Target, TATA-box-binding protein: MENSKKSSSAIVPILQNIVSTVNLDCKVDLKHLALHARNSEYNPKRFSAVVMRIRYPKTTALIFSSGKVVCTGAKTEEQSKLAARKYARIVQKLGFTPKFKDFRIQNIVASCDVKFPIRLERFVCSAHGVFSSYEPELFPGLIYRMKQPKIVMLIFVSGKVVITGAKTREDTYSAFDNIYPVLAEFKRL

Starting minibinder: MSAIVRYFERLQRYYNSVEIGGILQSILEDYDLTDDEIDEMKLLYSEHAYRSLEREAERERRQ

Predicted structure:
Amino acid sequence: MENSKKSSSAIVPILQNIVSTVNLDCKVDLKHLALHARNSEYNPKRFSAVVMRIRYPKTTALIFSSGKVVCTGAKTEEQSKLAARKYARIVQKLGFTPKFKDFRIQNIVASCDVKFPIRLERFVCSAHGVFSSYEPELFPGLIYRMKQPKIVMLIFVSGKVVITGAKTREDTYSAFDNIYPVLAEFKRL
Amino acid sequence: MSAIVRYFERLQRYYNSVEIGGILQSILEDYDLTDDEIDEMKLLYSEHAYRSLEREAERERRQ
């Protein structure tokens, strides 16, 4: 007798990447920052931000003269916030007066494998096709744009699934639980 | 620039930053990539994500 509280598949998506933002609420002299900060790059002809990296959590930050920071590469929300605080601390040690205003998780990317192949051509021609884009000559994954929660899923013939667009992990898990029985309906035997 | 990085950069013209975040993940899982290729694509993604977040913030200010 299976536990009725199990998720529909017992498969839990694995968080792979977190995008977050924070406002240091101070202007940052990017040339000064890049000159003195280790592991930083600044090429204003290419991009108007300092690119900075730390090893732990392994992340990349874009730091703008406005004081806005975009942090990418963390695998959990906690690690993303920790990394953002470390970037703010680096800026502070170089003579600026950063705050830590409005830290927000902006995107959670997760992945999993349903472990069966999927008939994507049948999927796109079904009633679920109204939520789907599938142009395999451009990109091999079917793009499913779920409305509730508002989440994007990339679905591959192999059974691999990427879930993106959530601001909370609960929405990531909910979106996958919602799609799993649909994917099972289009299992390639 | 390697072929896979150019392919990823080209896909950014067709998909939004949420979708591109997922596409990057799928490429990282399916390809045997050098550290340089991974770093280049992660940077391209971060820049794309910033531009999308700025456009969204601008729309919210006007509403």

Every structure and every effect on binding described here is a computed prediction, not a measurement.

Would the Y14F mutant outcompete the starting design for the target? The binder's Y14, in helix 1, rests against the target's loop residue L138.

Prediction: Plausibly not; they look evenly matched. F14 still meets target L138, so the hydroxyl seems dispensable. The starting design remains the reference, the best design so far, on which each mutant is built until one improves on it.

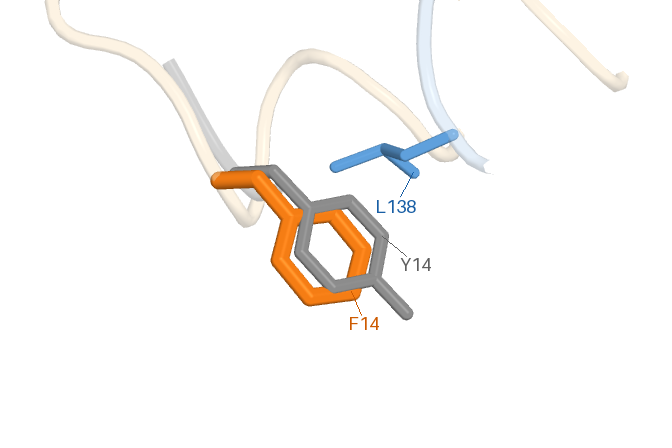
Y14F beside target L138, with the old side chain gray, the new one orange and the target's residues blue. The close-ups each come from a single predicted structure, whose polar contacts are dashed; a bond that most other predictions lack is treated as absent in the text.

Can Y7R+E47Q out-bind the reference? In helix 1, binder Y7 hydrogen-bonds to the backbone of target L138. In helix 3, binder E47 forms a salt bridge with the target's R46 and touches its F47.

Prediction: No, it falls short. R7 keeps the hydrogen bond and Q47 stays against target F47, but the salt bridge is gone. The missing charge may matter, though either swap could be responsible.

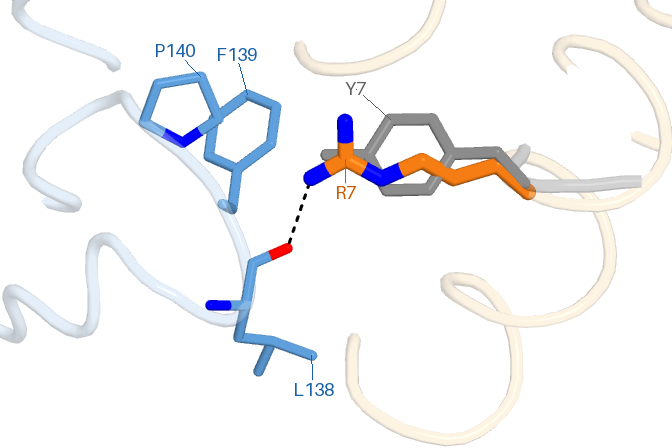
Y7R with target L138, F139 and P140.

After G21A, does the binder hold the target more or less avidly? Binder G21, in helix 2, only grazes target V109.

Prediction: Apparently neither; modelled binding looks unchanged. The added methyl brushes target N107, V109 and T164, while binder Y45 loses its hydrogen bond to that N107. There seems to be room for alanine, but little to gain.

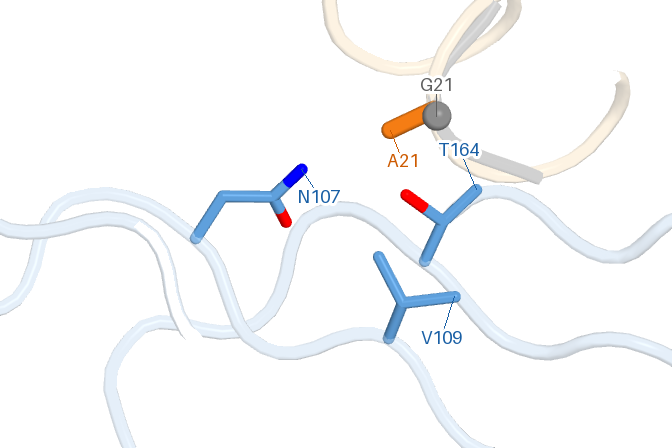
G21A with target N107, V109 and T164.

Could you tell me whether L11Q improves affinity? Binder L11, in helix 1, lies against target L138.

Prediction: No, computed affinity drops. Q11 only skims target L138 and F139, binder Y7 loses its hydrogen bond, and binder E19 leaves target I143. A polar amide probably covers this greasy loop less well than leucine does.

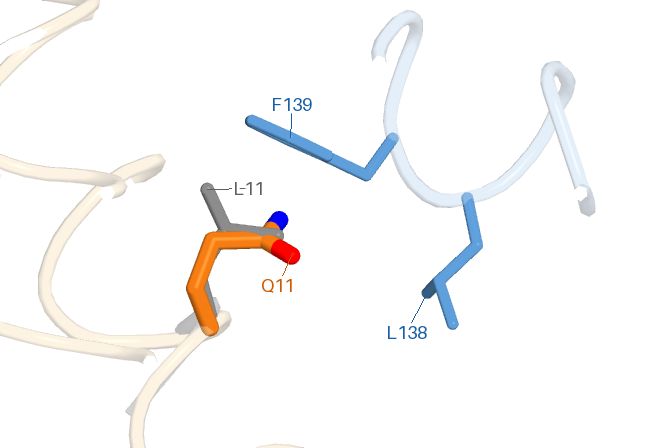
L11Q with target L138 and F139.

Real talk, is L53I bad news for binding? Binder L53, in helix 3, leans on target Q106.

Prediction: No, good news: predicted binding rises. I53 keeps target Q106 and also reaches target T21. Branching closer to the backbone may fit these strands better without changing the residue's nonpolar character. This mutant becomes the reference.

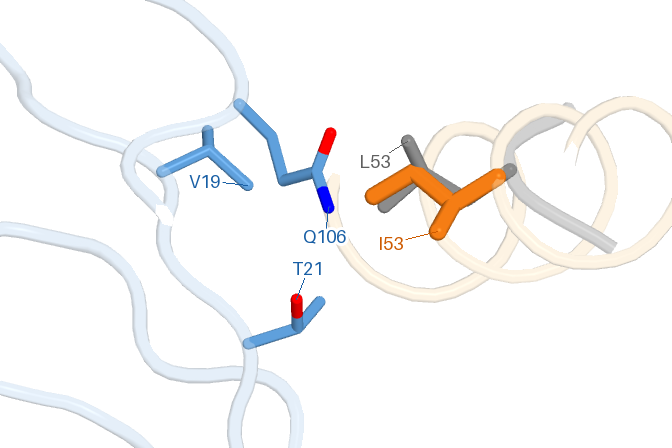
L53I with target V19, T21 and Q106.

So if I introduce Y15F, does binding go down? Binder Y15, in the loop after helix 1, nestles against target L138, F139 and I143.

Prediction: Yes, it is expected to drop sharply. F15 keeps target L138 and I143 but loses F139, and a contact between binder R51 and target F47 disappears. The hydroxyl may help position the ring, but the contacts do not fully explain so large a loss.

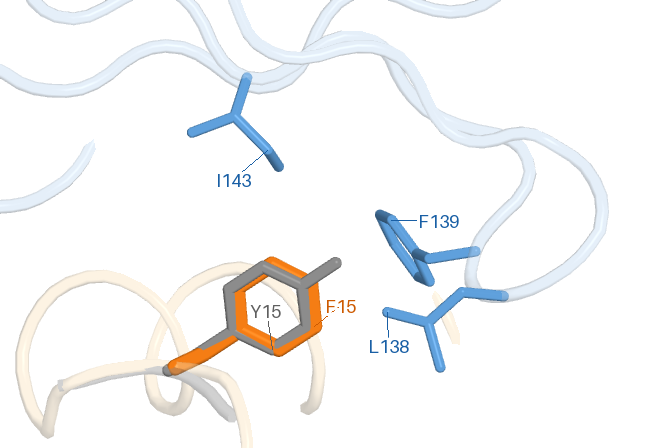
Y15F with target L138, F139 and I143.

Would the Y7L mutant outcompete the reference? It replaces the helix 1 tyrosine that hydrogen-bonds to the backbone of target L138.

Prediction: No, plausibly it would lose by a wide margin. L7 finds no lasting contact, and binder D30 loses its salt bridge to target K160. Unlike tyrosine or arginine, leucine has no side-chain donor for that hydrogen bond, which probably helps tether the helix.

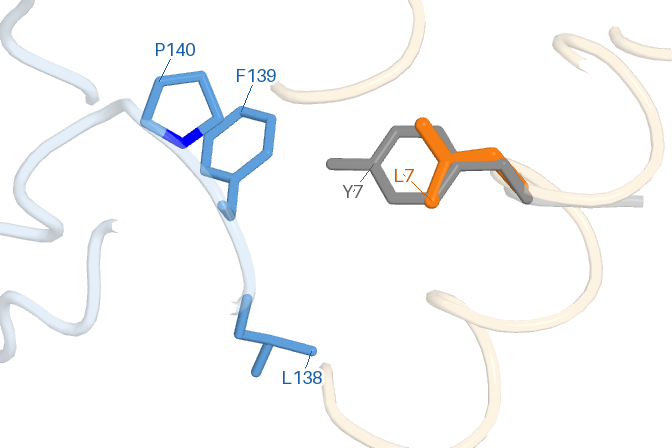
Y7L with target L138, F139 and P140.

Can E19L out-bind the reference? Binder E19, in helix 2, lies against the target's I143 and V152 and forms a salt bridge with its R145.

Prediction: No, it falls far short. The mutant cannot be placed reliably on the target, so its contacts are unknown. Leucine offers nonpolar surface but cannot pair with arginine, which suggests that the charge is an important anchor.

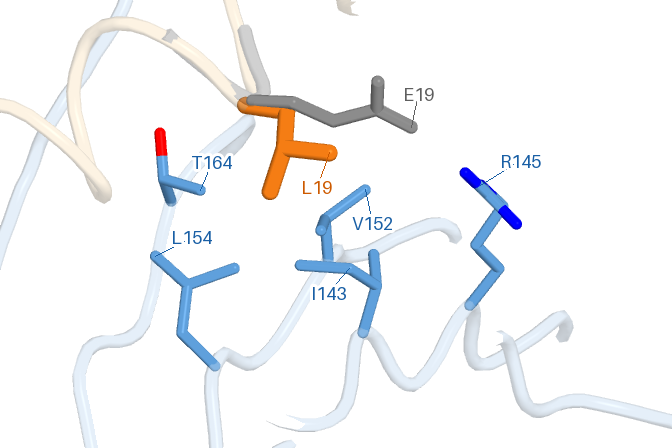
E19L laid onto the earlier design's pose, with target I143, R145, V152, L154 and T164.

After Y14F+S46L, does the binder hold the target more or less avidly? Binder Y14 touches target L138, while binder S46, in helix 3, touches the target's L62 and hydrogen-bonds to its T72.

Prediction: Far more avidly, as modelled. F14 stays on target L138, and L46 spreads across target A61, L62, V70 and T72. Binder E40 gains a salt bridge to target R46, while binder R51 leaves target F47. Since Y14F alone was neutral, S46L probably earns the credit: covering this largely nonpolar patch seems worth more than serine's hydrogen bond. Both swaps join L53I in the reference.

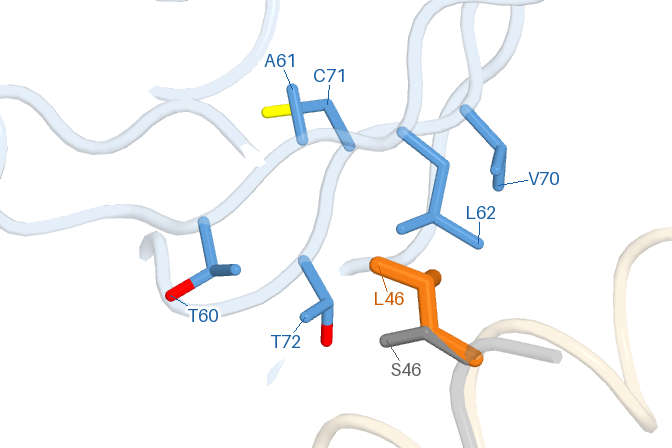
S46L with target A61, L62, V70, T72 and their neighbors.

Would you kindly tell me whether L11Y+L43V improves affinity? Binder L11 now touches target L138 and F139, and binder L43, in helix 3, sits against target F47 and V51.

Prediction: No, computed affinity drops steeply. Y11 keeps its partners and hydrogen-bonds to the backbone of target L138, but binder Y7 loses its own bond there and binder Y15 leaves target F139. V43 retains only target V51, and target R46 trades binder E40 for E47. Crowding at position 11, shorter reach at 43, or both may be responsible.

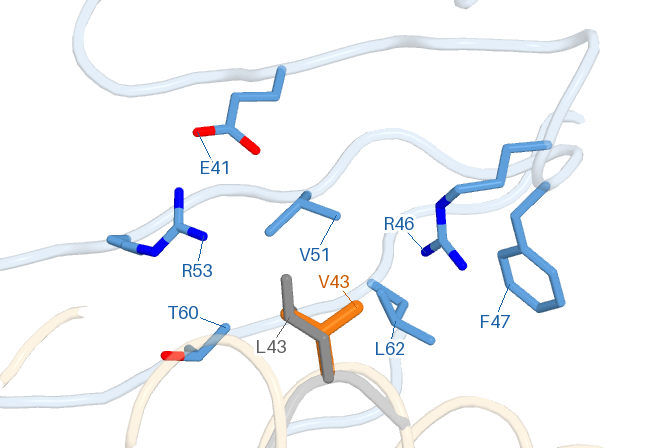
L43V with nearby target residues, including R46, F47 and V51.

Honestly, is S26Y bad news for binding? Binder S26, in helix 2, touches target F156.

Prediction: No, it's neutral news. Y26 keeps target F156 and extends to the target's F139 and P140, yet predicted binding is about the same. The contacts do not explain why the extra coverage brings nothing, and the reference keeps its serine.

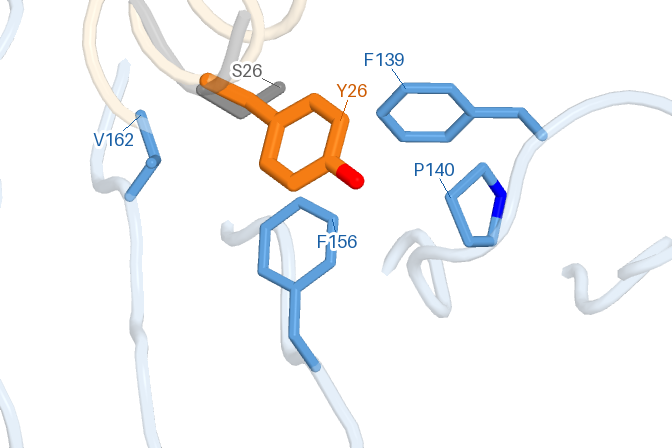
S26Y with target F139, P140, F156 and V162.

So if I introduce I23H+E29D, does binding go down? Both positions lie in binder helix 2, where I23 rests on target F139 and E29 hydrogen-bonds to target S111.

Prediction: Yes, modelled binding drops a long way. H23 touches target F139 and L154, but the shorter D29 merely brushes target S111 and V162. Binder L11, Y15 and E19 also lose target L138, F139 and I143, respectively. A polar ring may disturb the nonpolar cluster, and aspartate may lack reach, but their effects cannot be separated.

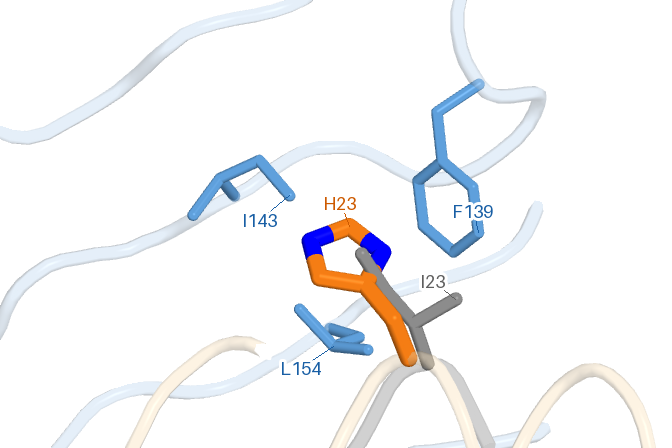
I23H with target F139, I143 and L154.

Would the A49V mutant outcompete the reference? Binder A49, in helix 3, has no consistent contact with the target.

Prediction: Plausibly not; they look evenly matched. V49 just reaches target V19 and V70, probably too lightly to matter. Alanine stays.

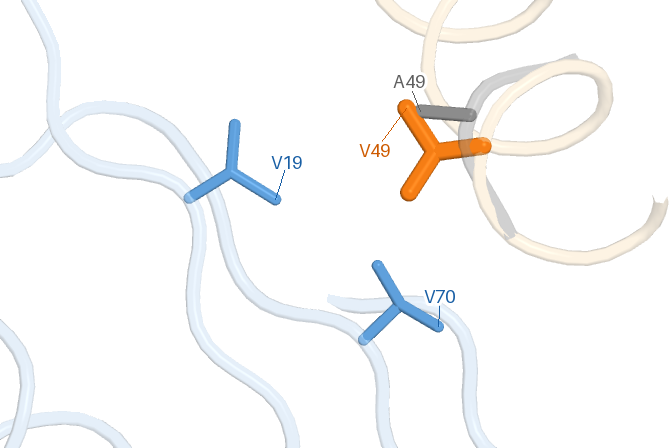
A49V with target V19 and V70.

Can E19P+L43K out-bind the reference? Binder E19 pairs with the target's R145 and touches its I143 and V152, while binder L43 covers target F47 and V51.

Prediction: No, it falls far short. The binder shifts, neither new residue holds on to the target, and binder Y15 loses target F139 and I143. Proline removes the charge and may distort helix 2, while lysine brings charge to a nonpolar patch. Either could do the damage.

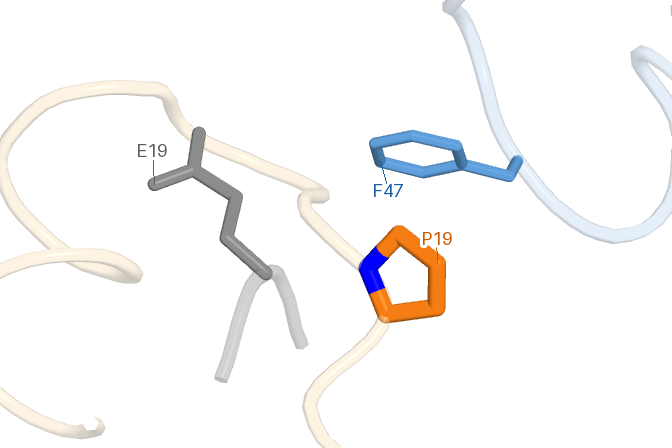
E19P with target F47, the old binder laid onto the new pose.

After E40P+E54Q, does the binder hold the target more or less avidly? Both glutamates sit in binder helix 3, where E40 forms a salt bridge with target R46 and E54 with target K68.

Prediction: Much less avidly, as computed. No dependable arrangement of the complex emerges, so there are no new contacts to read. Both swaps remove a negative charge facing a positive one, and proline may also disrupt the helix. Which matters most is unresolved.

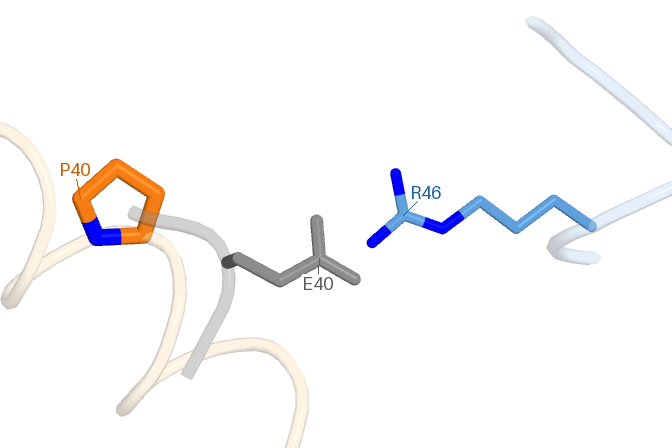
E40P laid onto the earlier design's pose, with target R46.

May I ask whether G22F+E54W improves affinity? Binder G22, in helix 2, lies just within reach of target V109, L154, V162 and T164, and binder E54 pairs with target K68.

Prediction: No, expected affinity drops greatly, and the binder's placement becomes uncertain. Glycine may let the helix sit close to the target's strands, leaving no room for a phenyl ring. Tryptophan also cannot keep the salt bridge, so neither swap can be blamed alone.

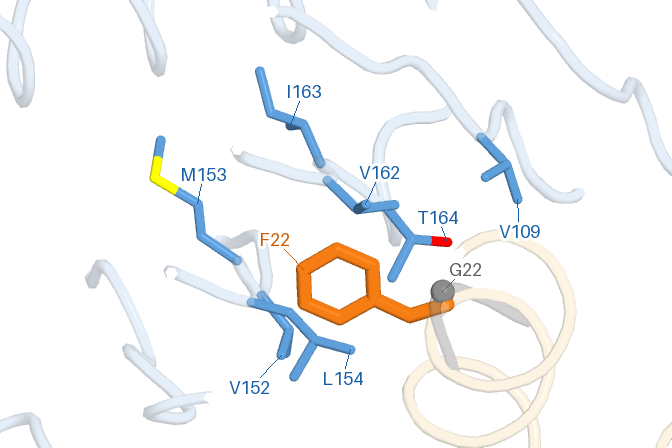
G22F with surrounding target residues, including V109, L154, V162 and T164.

Real talk, is S17W bad news for binding? Binder S17, in helix 2, makes no lasting contact with the target.

Prediction: No, good news: predicted binding rises. W17 lies against target Q106 and N107, although binder V18 loses target V152. The broad indole ring probably covers surface that serine cannot reach. The swap is kept.

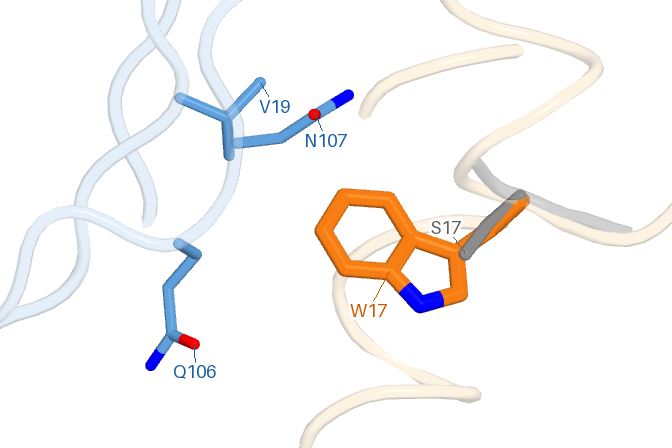
S17W with target V19, Q106 and N107.

The best design overall is Y14F+S17W+S46L+L53I. It is predicted to bind far better than the start, and its interface is modelled with confidence.

Final sequence: MSAIVRYFERLQRFYNWVEIGGILQSILEDYDLTDDEIDEMKLLYLEHAYRSIEREAERERRQ

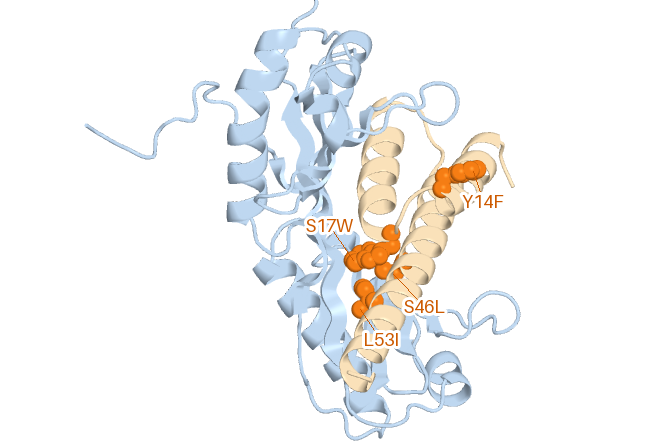
The whole final complex, with the target pale blue, the binder pale orange and the side chains that differ from the start as orange spheres.

Against this target, the predictions favor well-fitted nonpolar side chains over the strands. The clearest case is leucine at binder position 46, on target A61, L62, V70 and T72. Isoleucine at 53, against target T21 and Q106, and tryptophan at 17, against target Q106 and N107, also help. Added bulk is not enough by itself, since alanine at 21, tyrosine at 26 and valine at 49 bring no predicted gain.

Around the target's L138 and F139, the predictions favor a binder with hydrogen-bonding tyrosine at 7, leucine at 11 and tyrosine at 15, while 14 accepts tyrosine or phenylalanine. They also favor acids opposite the target's basic residues, most clearly binder E19 facing target R145. The case for keeping binder E40 and E54, opposite target R46 and K68, rests on paired swaps, as does the case for the binder's tiny G22, nonpolar I23 and L43, and hydrogen-bonding E29.

They argue against removing the charge at binder position 19, the hydrogen-bond donor at 7 or the hydroxyl at 15, and against glutamine at 11. With less certainty, they also warn against proline in the contacting helices, a bulky ring at 22 and charge on the target's nonpolar patches.